Q: A phenylalanine sits amid the hydrophobic helical surface of this site, on an acyl-CoA dehydrogenase family protein from Sphingobium. The binder is a 71-residue miniprotein.

Target: MASQPLSRDATTPSPPPPVSADLLDRITRQLAETAEHYDRSGEFPRANFDLLAREGLIGLTVPRDLGGRGAALSEAIRVLGAVAKGEPSTALILFMTYHYHATPARARNWPQSIYERLAREAVA

Starting binder: SKEEKRERMLKLLKEFTEEFEEEIDEDEEESEEEKEEMKARLKEVAEIFFKKIEEGGSPMMNKIIDIFIEQ

The predicted pose of the binder on its target:
Amino acid sequence: MASQPLSRDATTPSPPPPVSADLLDRITRQLAETAEHYDRSGEFPRANFDLLAREGLIGLTVPRDLGGRGAALSEAIRVLGAVAKGEPSTALILFMTYHYHATPARARNWPQSIYERLAREAVA
Amino acid sequence: SKEEKRERMLKLLKEFTEEFEEEIDEDEEESEEEKEEMKARLKEVAEIFFKKIEEGGSPMMNKIIDIFIEQ
Repeated sequence: MASQPLSRDATTPSPPPPVSADLLDRITRQLAETAEHYDRSGEFPRANFDLLAREGLIGLTVPRDLGGRGAALSEAIRVLGAVAKGEPSTALILFMTYHYHATPARARNWPQSIYERLAREAVA
Repeated sequence: SKEEKRERMLKLLKEFTEEFEEEIDEDEEESEEEKEEMKARLKEVAEIFFKKIEEGGSPMMNKIIDIFIEQ
């Protein structure tokens, strides 16, 4: 990881940028492409969670002290809306994830453990 | 029973939504107008869940419900 962006200005870094509307639109569309498949099969939507993880959206509300992005609740709700429009089962998991992350005592590996449990049970 | 699990999940979702709304109200960084917008969006999301669950859910949603009810 390069923390080199102590930019040439050397100012206090601003908060991370909000999730862009373009990213949210892509998430909705990508999730919608396979929603009927997941709805009929019951297969764990691993690709959806892989996308969300790549974009840092699984730990969106986890405080930065604990390795998350520390995003505001308004951003979490924007993400939930986009995910729910695409694929509701993914959104339900994410909704529960964000709720548990709002309590620091529960913030650690909750999303990974539930995500992994659901994936393993779908294979079994 | 499946009906009892569905009822418990609907109740749990209502409770989580209310708790989330309380966290929105406690957020000091957002205006009151923004808080109302956030709550409206949250309720729209929750209604998607409620409607899907009332329709019988899906195999994946039902599995998710089982896991969360166990907690």

How do they meet?

A: The binder's first two helices gather around that residue, target Phe95, while its third runs from a target loop toward Trp110. All structures and outcomes here are computed, and none is confirmed by experiment. Each trial modifies the baseline, meaning the best design so far, and is compared with it.

Q: What does tyrosine in place of Leu13 do? On the binder's first helix, that leucine touches target Leu92, Phe95 and Met96.

A: Predicted binding is weaker, so leucine stays. Tyrosine keeps only Phe95, which suggests that its large, polar-tipped ring fits this hydrophobic patch poorly.

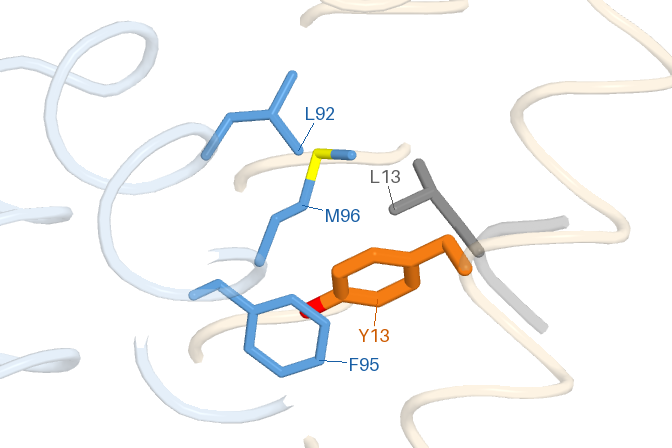
Tyrosine (orange) in place of binder Leu13 (gray), with target Leu92, Phe95 and Met96 in blue. Each close-up shows one of several predicted models, with close polar atoms joined by dashes; the discussion ignores those that don't recur across predictions.

Q: And valine in place of Leu13, facing the same patch?

A: It comes out ahead in the prediction and joins the baseline. Valine only grazes the patch, but binder Glu19 gains a salt bridge to target Arg106 as other contacts shift. A smaller side chain may let the helices settle better.

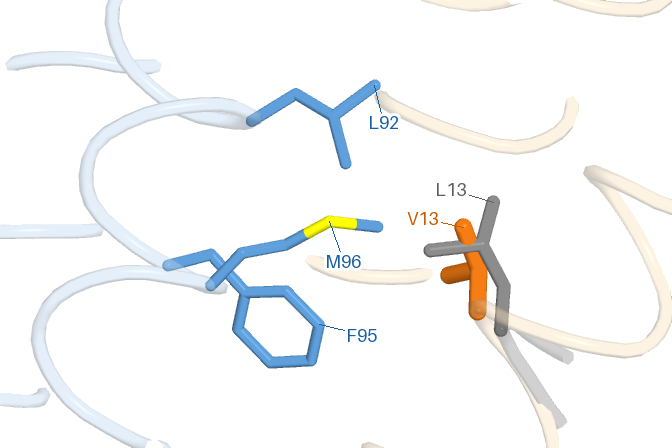
Valine in place of binder Leu13, beside target Leu92, Phe95 and Met96.

Q: What about threonine in place of Ile48, arginine in place of Pro59 and histidine in place of Met61? Ile48, on the second helix, meets target Ala84 and Pro88. On the third, Pro59 meets target Arg40, and Met61 target Ser89 and Leu92.

A: The combination underperforms in silico and is dropped. Arginine and histidine hydrogen-bond to the target's Ser41 backbone and Ser89 respectively, but threonine loses Ala84 and histidine loses Leu92. The polar bonds may not repay the lost packing, though no single mutation can be blamed.

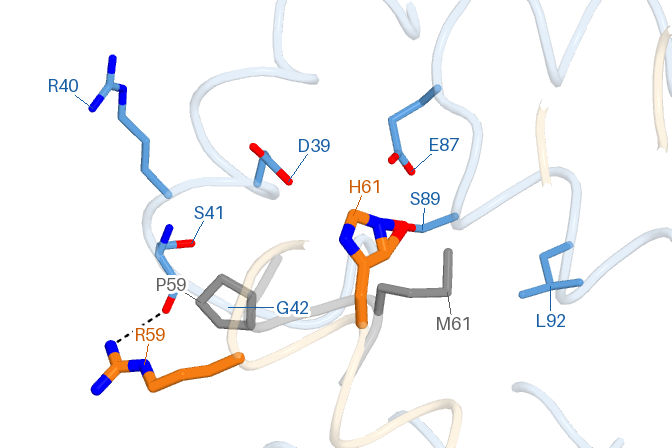
Histidine in place of binder Met61 and arginine in place of Pro59, near target Arg40, Ser41, Ser89 and Leu92.

Q: Binder Phe49, on the second helix, rests against target Ala91, Leu92 and Phe95. How does isoleucine fare in its place?

A: Predicted binding is about the same, and phenylalanine remains. Isoleucine reaches the same residues, so an aromatic ring seems unnecessary here.

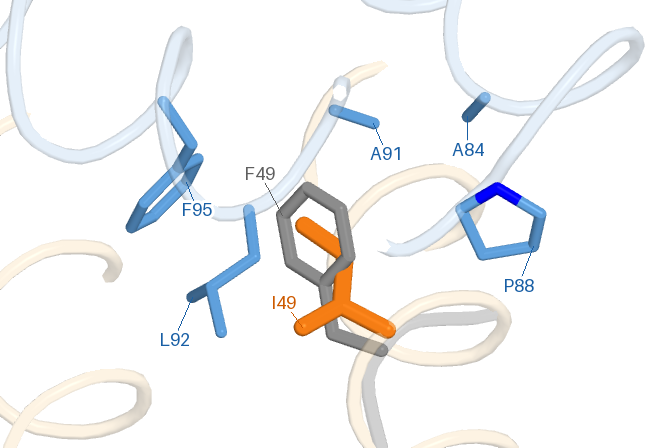
Isoleucine in place of binder Phe49, with target Ala91, Leu92 and Phe95.

Q: On that same helix, Met38 touches target Leu73, Ser74 and Ile77. What happens with threonine in place of Met38?

A: Predicted binding is far stronger, and the mutation is carried forward. Threonine keeps Ser74 and Ile77, while binder Ile24 picks up Leu73. Binder Val13 and Phe20 also gain target Phe95 and Tyr98 respectively, so the shorter side chain plausibly lets the first helix draw closer.

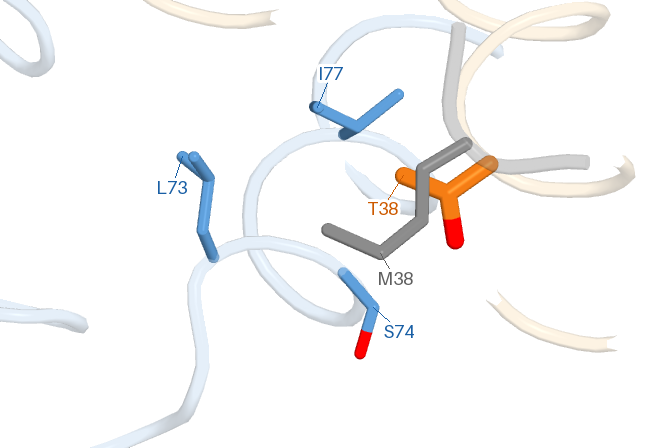
Threonine in place of binder Met38, beside target Leu73, Ser74 and Ile77.

Q: Toward the binder's C-terminus, what of valine in place of Ile64, isoleucine in place of Phe68 and asparagine in place of Gln71? Ile64 contacts target Ser89, Leu92 and Ile93, Phe68 contacts target Met96, Trp110 and Ile114, and Gln71 has no lasting partner.

A: The design comes out level in the prediction, so the baseline stands. Valine holds Leu92 and Ile93, isoleucine meets Leu92, Met96 and Trp110, and asparagine only brushes the target. Enough hydrophobic cover apparently survives.

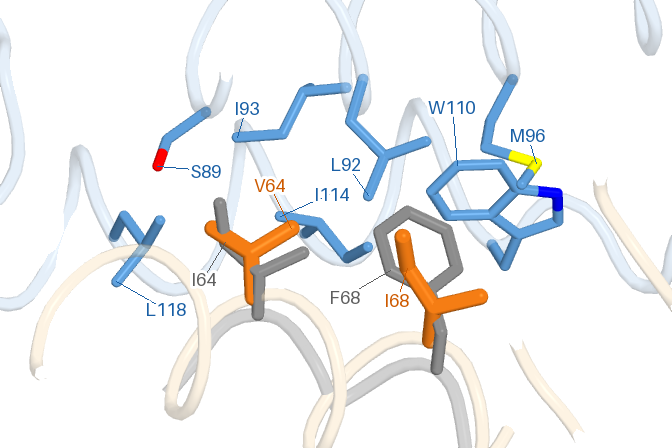
Valine in place of binder Ile64 and isoleucine in place of Phe68, with target Leu92, Ile93, Met96 and Trp110.

Q: Glu19, on the binder's first helix, lies against target His99 and hydrogen-bonds to it. What about isoleucine in its place?

A: It falls behind in the prediction, and glutamate stays. Isoleucine still touches His99 but cannot form the bond. An acidic side chain probably suits the neighborhood of target His99 and Arg106 better than a hydrocarbon does.

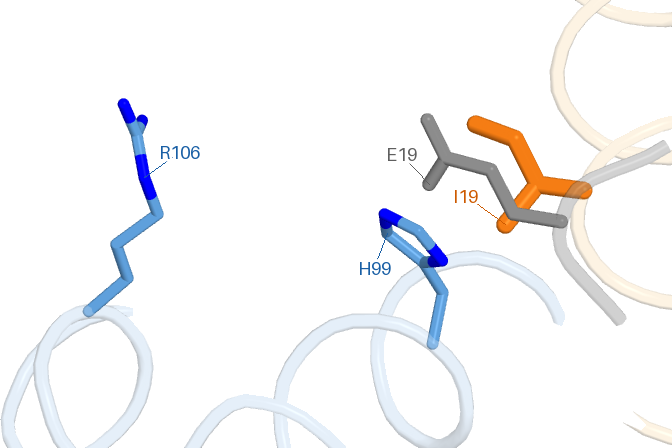
Isoleucine in place of binder Glu19, near target His99 and Arg106.

Q: Suppose lysine in place of Pro59 accompanies valine in place of Ile64 and asparagine in place of Gln71? The proline touches target Arg40, the isoleucine target Ser89, Leu92 and Ile93, and the glutamine nothing consistently.

A: This set outperforms the baseline in silico, and all three are kept. Lysine lies along target Arg40 and Ser41, its backbone hydrogen-bonding to that of target Asp39. Valine retains Leu92 and Ile93, asparagine stays free, and binder Met60 gains target Tyr38 and Ser89. Proline lacks a backbone NH, so replacing it may help, but that change is not isolated.

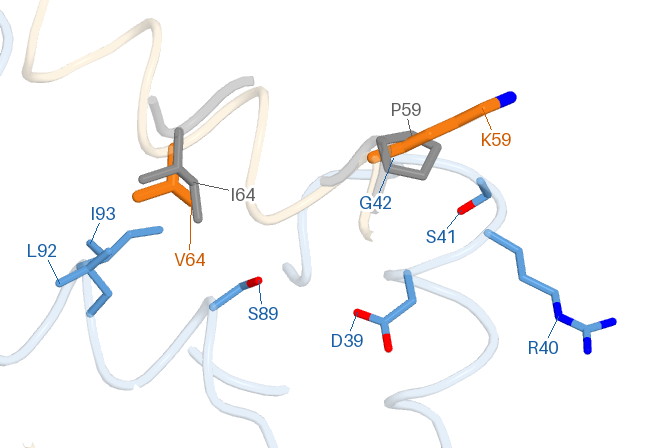
Valine in place of binder Ile64 and lysine in place of Pro59, with target Asp39, Arg40, Ser41, Leu92 and Ile93.

Q: How about tryptophan in place of Glu19, tyrosine in place of Leu42 and leucine in place of Phe49? Glu19 bonds to target His99 and Arg106, second-helix Leu42 touches target Ile77, and Phe49 covers target Ala91, Leu92 and Phe95.

A: Predicted binding is far weaker, and the set is discarded. Tryptophan trades the polar bonds for contact with target Ala102 and Thr103, tyrosine adds target Phe95, and leucine adds target Pro88. Binder Ile24 and Thr38 both lose Ile77. Added bulk may disturb the fit, but the mutations' shares are unknown.

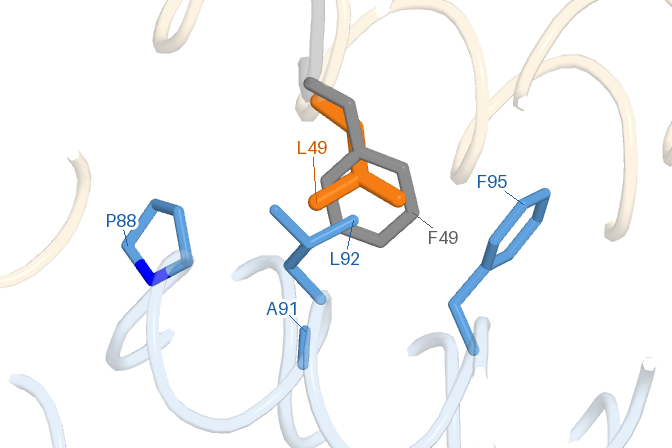
Leucine in place of binder Phe49, with target Pro88, Ala91, Leu92 and Phe95.

Q: Binder Thr38 sits against target Ser74 and Ile77. What does tyrosine do in its place?

A: It underperforms in silico, leaving threonine in the baseline. Tyrosine reaches only Ser74, and binder Val13 parts from target Phe95. Like methionine, it may be too large for a close approach.

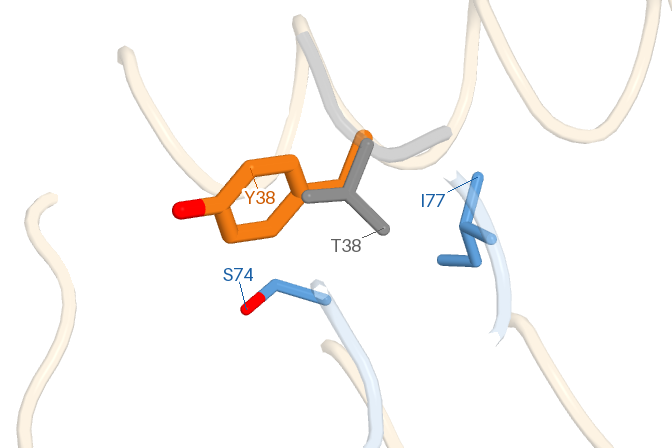
Tyrosine in place of binder Thr38, beside target Ser74 and Ile77.

Q: What about glutamine in place of Glu19, tyrosine in place of Arg41 and isoleucine in place of Leu42? Glu19 pairs with target His99 and Arg106. On the second helix, Arg41 touches target Ile77 and Arg78, and Leu42 just Ile77.

A: They come out behind in the prediction and are not kept. Glutamine holds His99 without the salt bridge, tyrosine adds target Gly81 and a hydrogen bond to target Lys85, and isoleucine adds target Phe95. Given those gains, the contacts offer no clear explanation.

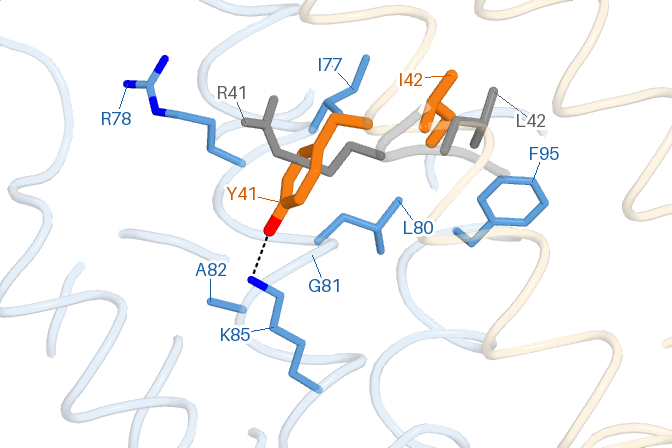
Tyrosine in place of binder Arg41 and isoleucine in place of Leu42, with target Ile77, Arg78, Lys85 and Phe95.

Q: Ile24, on the binder's first helix, nestles against target Leu73 and Ile77. And with tryptophan in its place?

A: Predicted binding weakens, so isoleucine stays. Tryptophan touches only Leu73, and binder Val13 loses target Phe95. The big ring may prop the helix away.

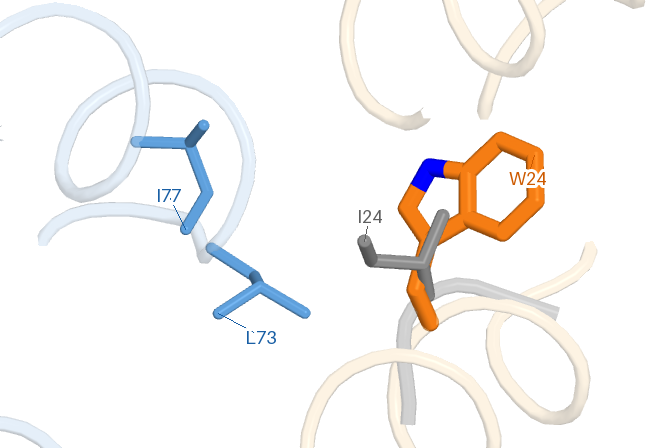
Tryptophan in place of binder Ile24, near target Leu73 and Ile77.

Q: What follows from valine in place of Phe16, valine in place of Ile24 and isoleucine in place of Phe68? First-helix Phe16 meets target Phe95, Met96 and His99, Ile24 meets target Leu73 and Ile77, and Phe68 target Ile93, Met96 and Trp110.

A: The design roughly ties in silico, and the baseline holds. Val16 keeps the same partners, Val24 keeps Leu73, and Ile68 touches target Leu92 and Trp110. Smaller hydrophobic residues seem tolerable together, even though binder Glu19 loses its hydrogen bond to His99.

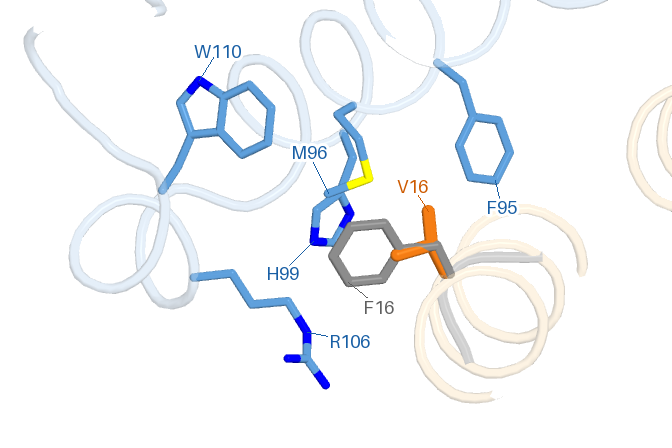
Valine in place of binder Phe16, with target Phe95, Met96 and His99.

Q: Binder Phe20, also on the first helix, spans target Leu73, Phe95, Tyr98 and His99. How does methionine do in its place?

A: It comes out behind in the prediction and is dropped. Methionine retains just Phe95 and Tyr98, so a broad, rigid ring probably fills this aromatic-lined spot better.

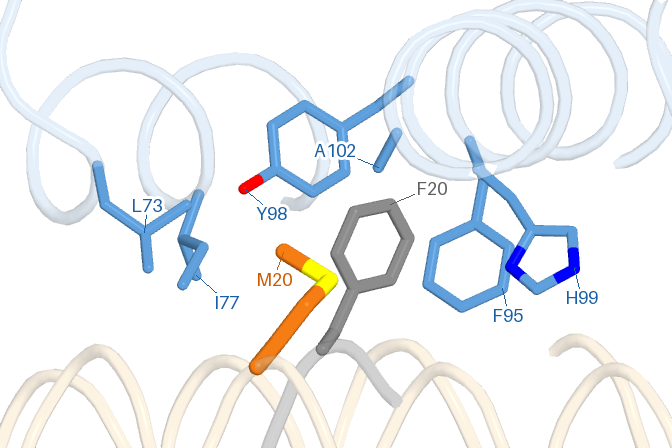
Methionine in place of binder Phe20, among target Leu73, Phe95, Tyr98 and His99.

Q: And phenylalanine in place of Met60, which reaches from the third helix to target Tyr38, Gly42, Phe44, Pro45 and Ser89?

A: Predicted binding is essentially unchanged, so methionine remains. The ring keeps those partners and adds target Ile93. That gain may be offset as binder Met61 loses target Pro88 and a backbone hydrogen bond to Ser89.

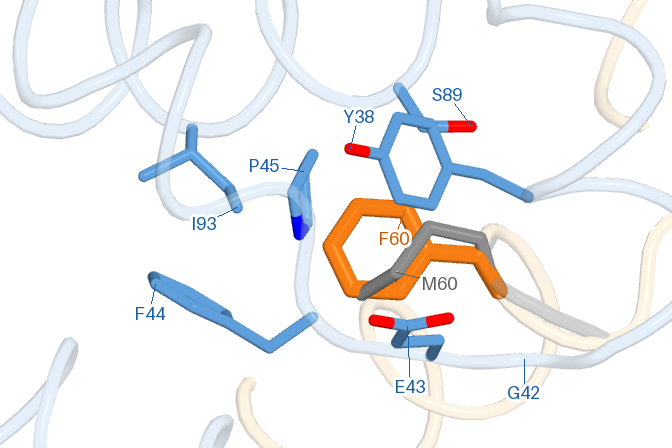
Phenylalanine in place of binder Met60, with target Tyr38, Phe44, Pro45, Ser89 and Ile93.

Q: What if methionine in place of Phe20 comes with valine in place of Lys63 and glutamine in place of Ile69? Phe20 spans the same spot as before. On the third helix, Lys63 hydrogen-bonds to the backbone of target Gly42, and Ile69 has no regular contact.

A: The trio underperforms in silico and is set aside. Methionine touches target Phe95 and His99, valine skims Gly42, and glutamine finds no partner. Losing the ring could suffice, since that mutation also trails alone.

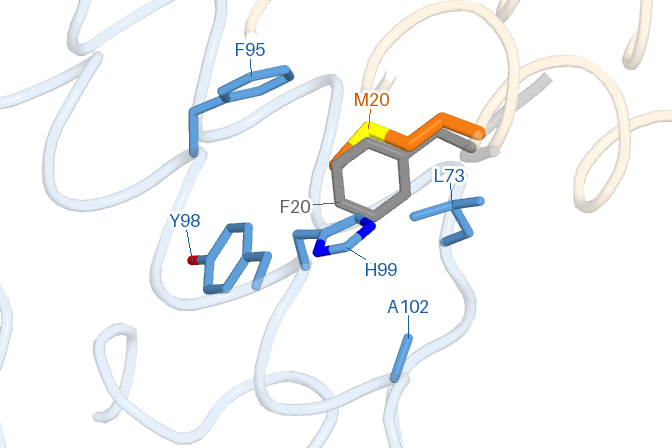
Methionine in place of binder Phe20, near target Leu73, Phe95, Tyr98 and His99.

Q: Glu30, in a binder loop, hydrogen-bonds to target Ser74. What does asparagine do in its place?

A: It draws level in the prediction, and glutamate stays. Asparagine makes no lasting contact, suggesting that this bond contributes little.

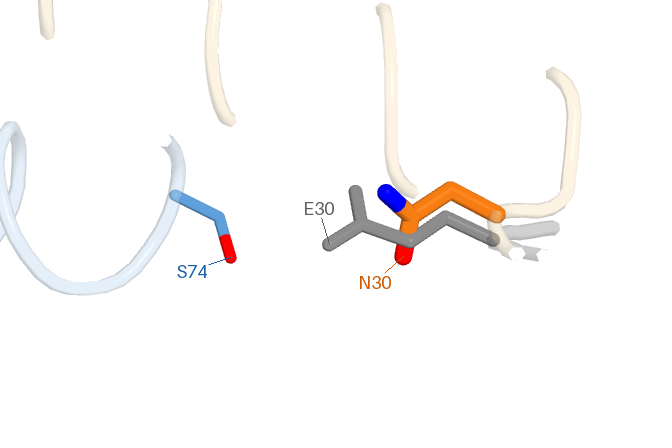
Asparagine in place of binder Glu30, with target Ser74.

Q: And serine in place of binder Thr38, which contacts target Ser74 and Ile77?

A: Predicted binding is weaker, so threonine is retained. Serine hardly reaches either residue, and binder Val13 loses target Phe95. Threonine's extra methyl group likely supplies useful packing.

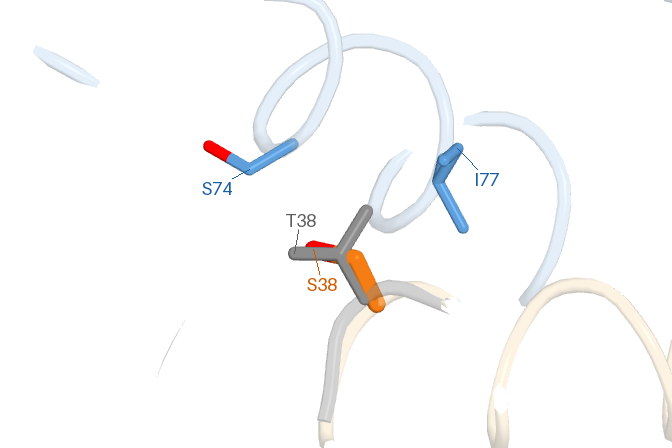
Serine in place of binder Thr38, beside target Ser74 and Ile77.

Q: Which design is best overall?

A: The one with valine in place of Leu13, threonine in place of Met38, lysine in place of Pro59, valine in place of Ile64 and asparagine in place of Gln71. Its predicted binding is far stronger than the starting binder's, and its interface is modelled with confidence.

Final binder: SKEEKRERMLKLVKEFTEEFEEEIDEDEEESEEEKEETKARLKEVAEIFFKKIEEGGSKMMNKVIDIFIEN

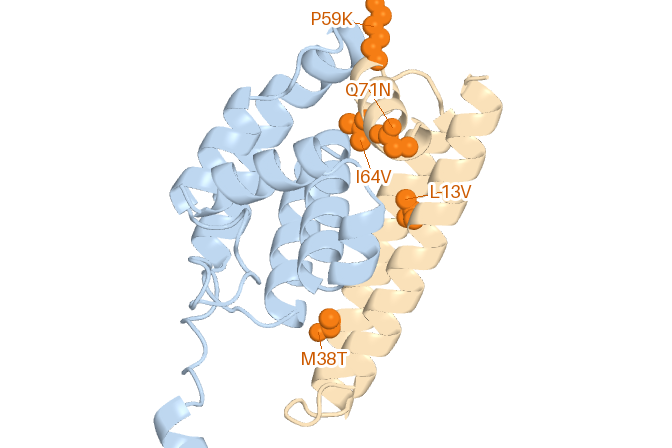
The final complex, with the target pale blue, the binder pale orange and side chains that differ from the start as orange spheres.

Q: So what does this target want from a binder?

A: The predictions favor closely fitted hydrophobic cover over target Leu73, Ile77, Leu92, Phe95 and Met96. On the binder, that means compact valine at 13, phenylalanine at 20 and threonine at 38, where both larger and smaller alternatives trail. Positions 16, 49, 60, 64 and 68 also carry the interface but accept other hydrophobic residues, some seen only in combinations.

At the polar edges, the predictions favor glutamate at 19, facing target His99 and Arg106, and possibly a backbone at 59 able to bond with target Asp39. They disfavor bulky aromatics at 13, 24 and 38, and extra contacts alone do not guarantee a better result.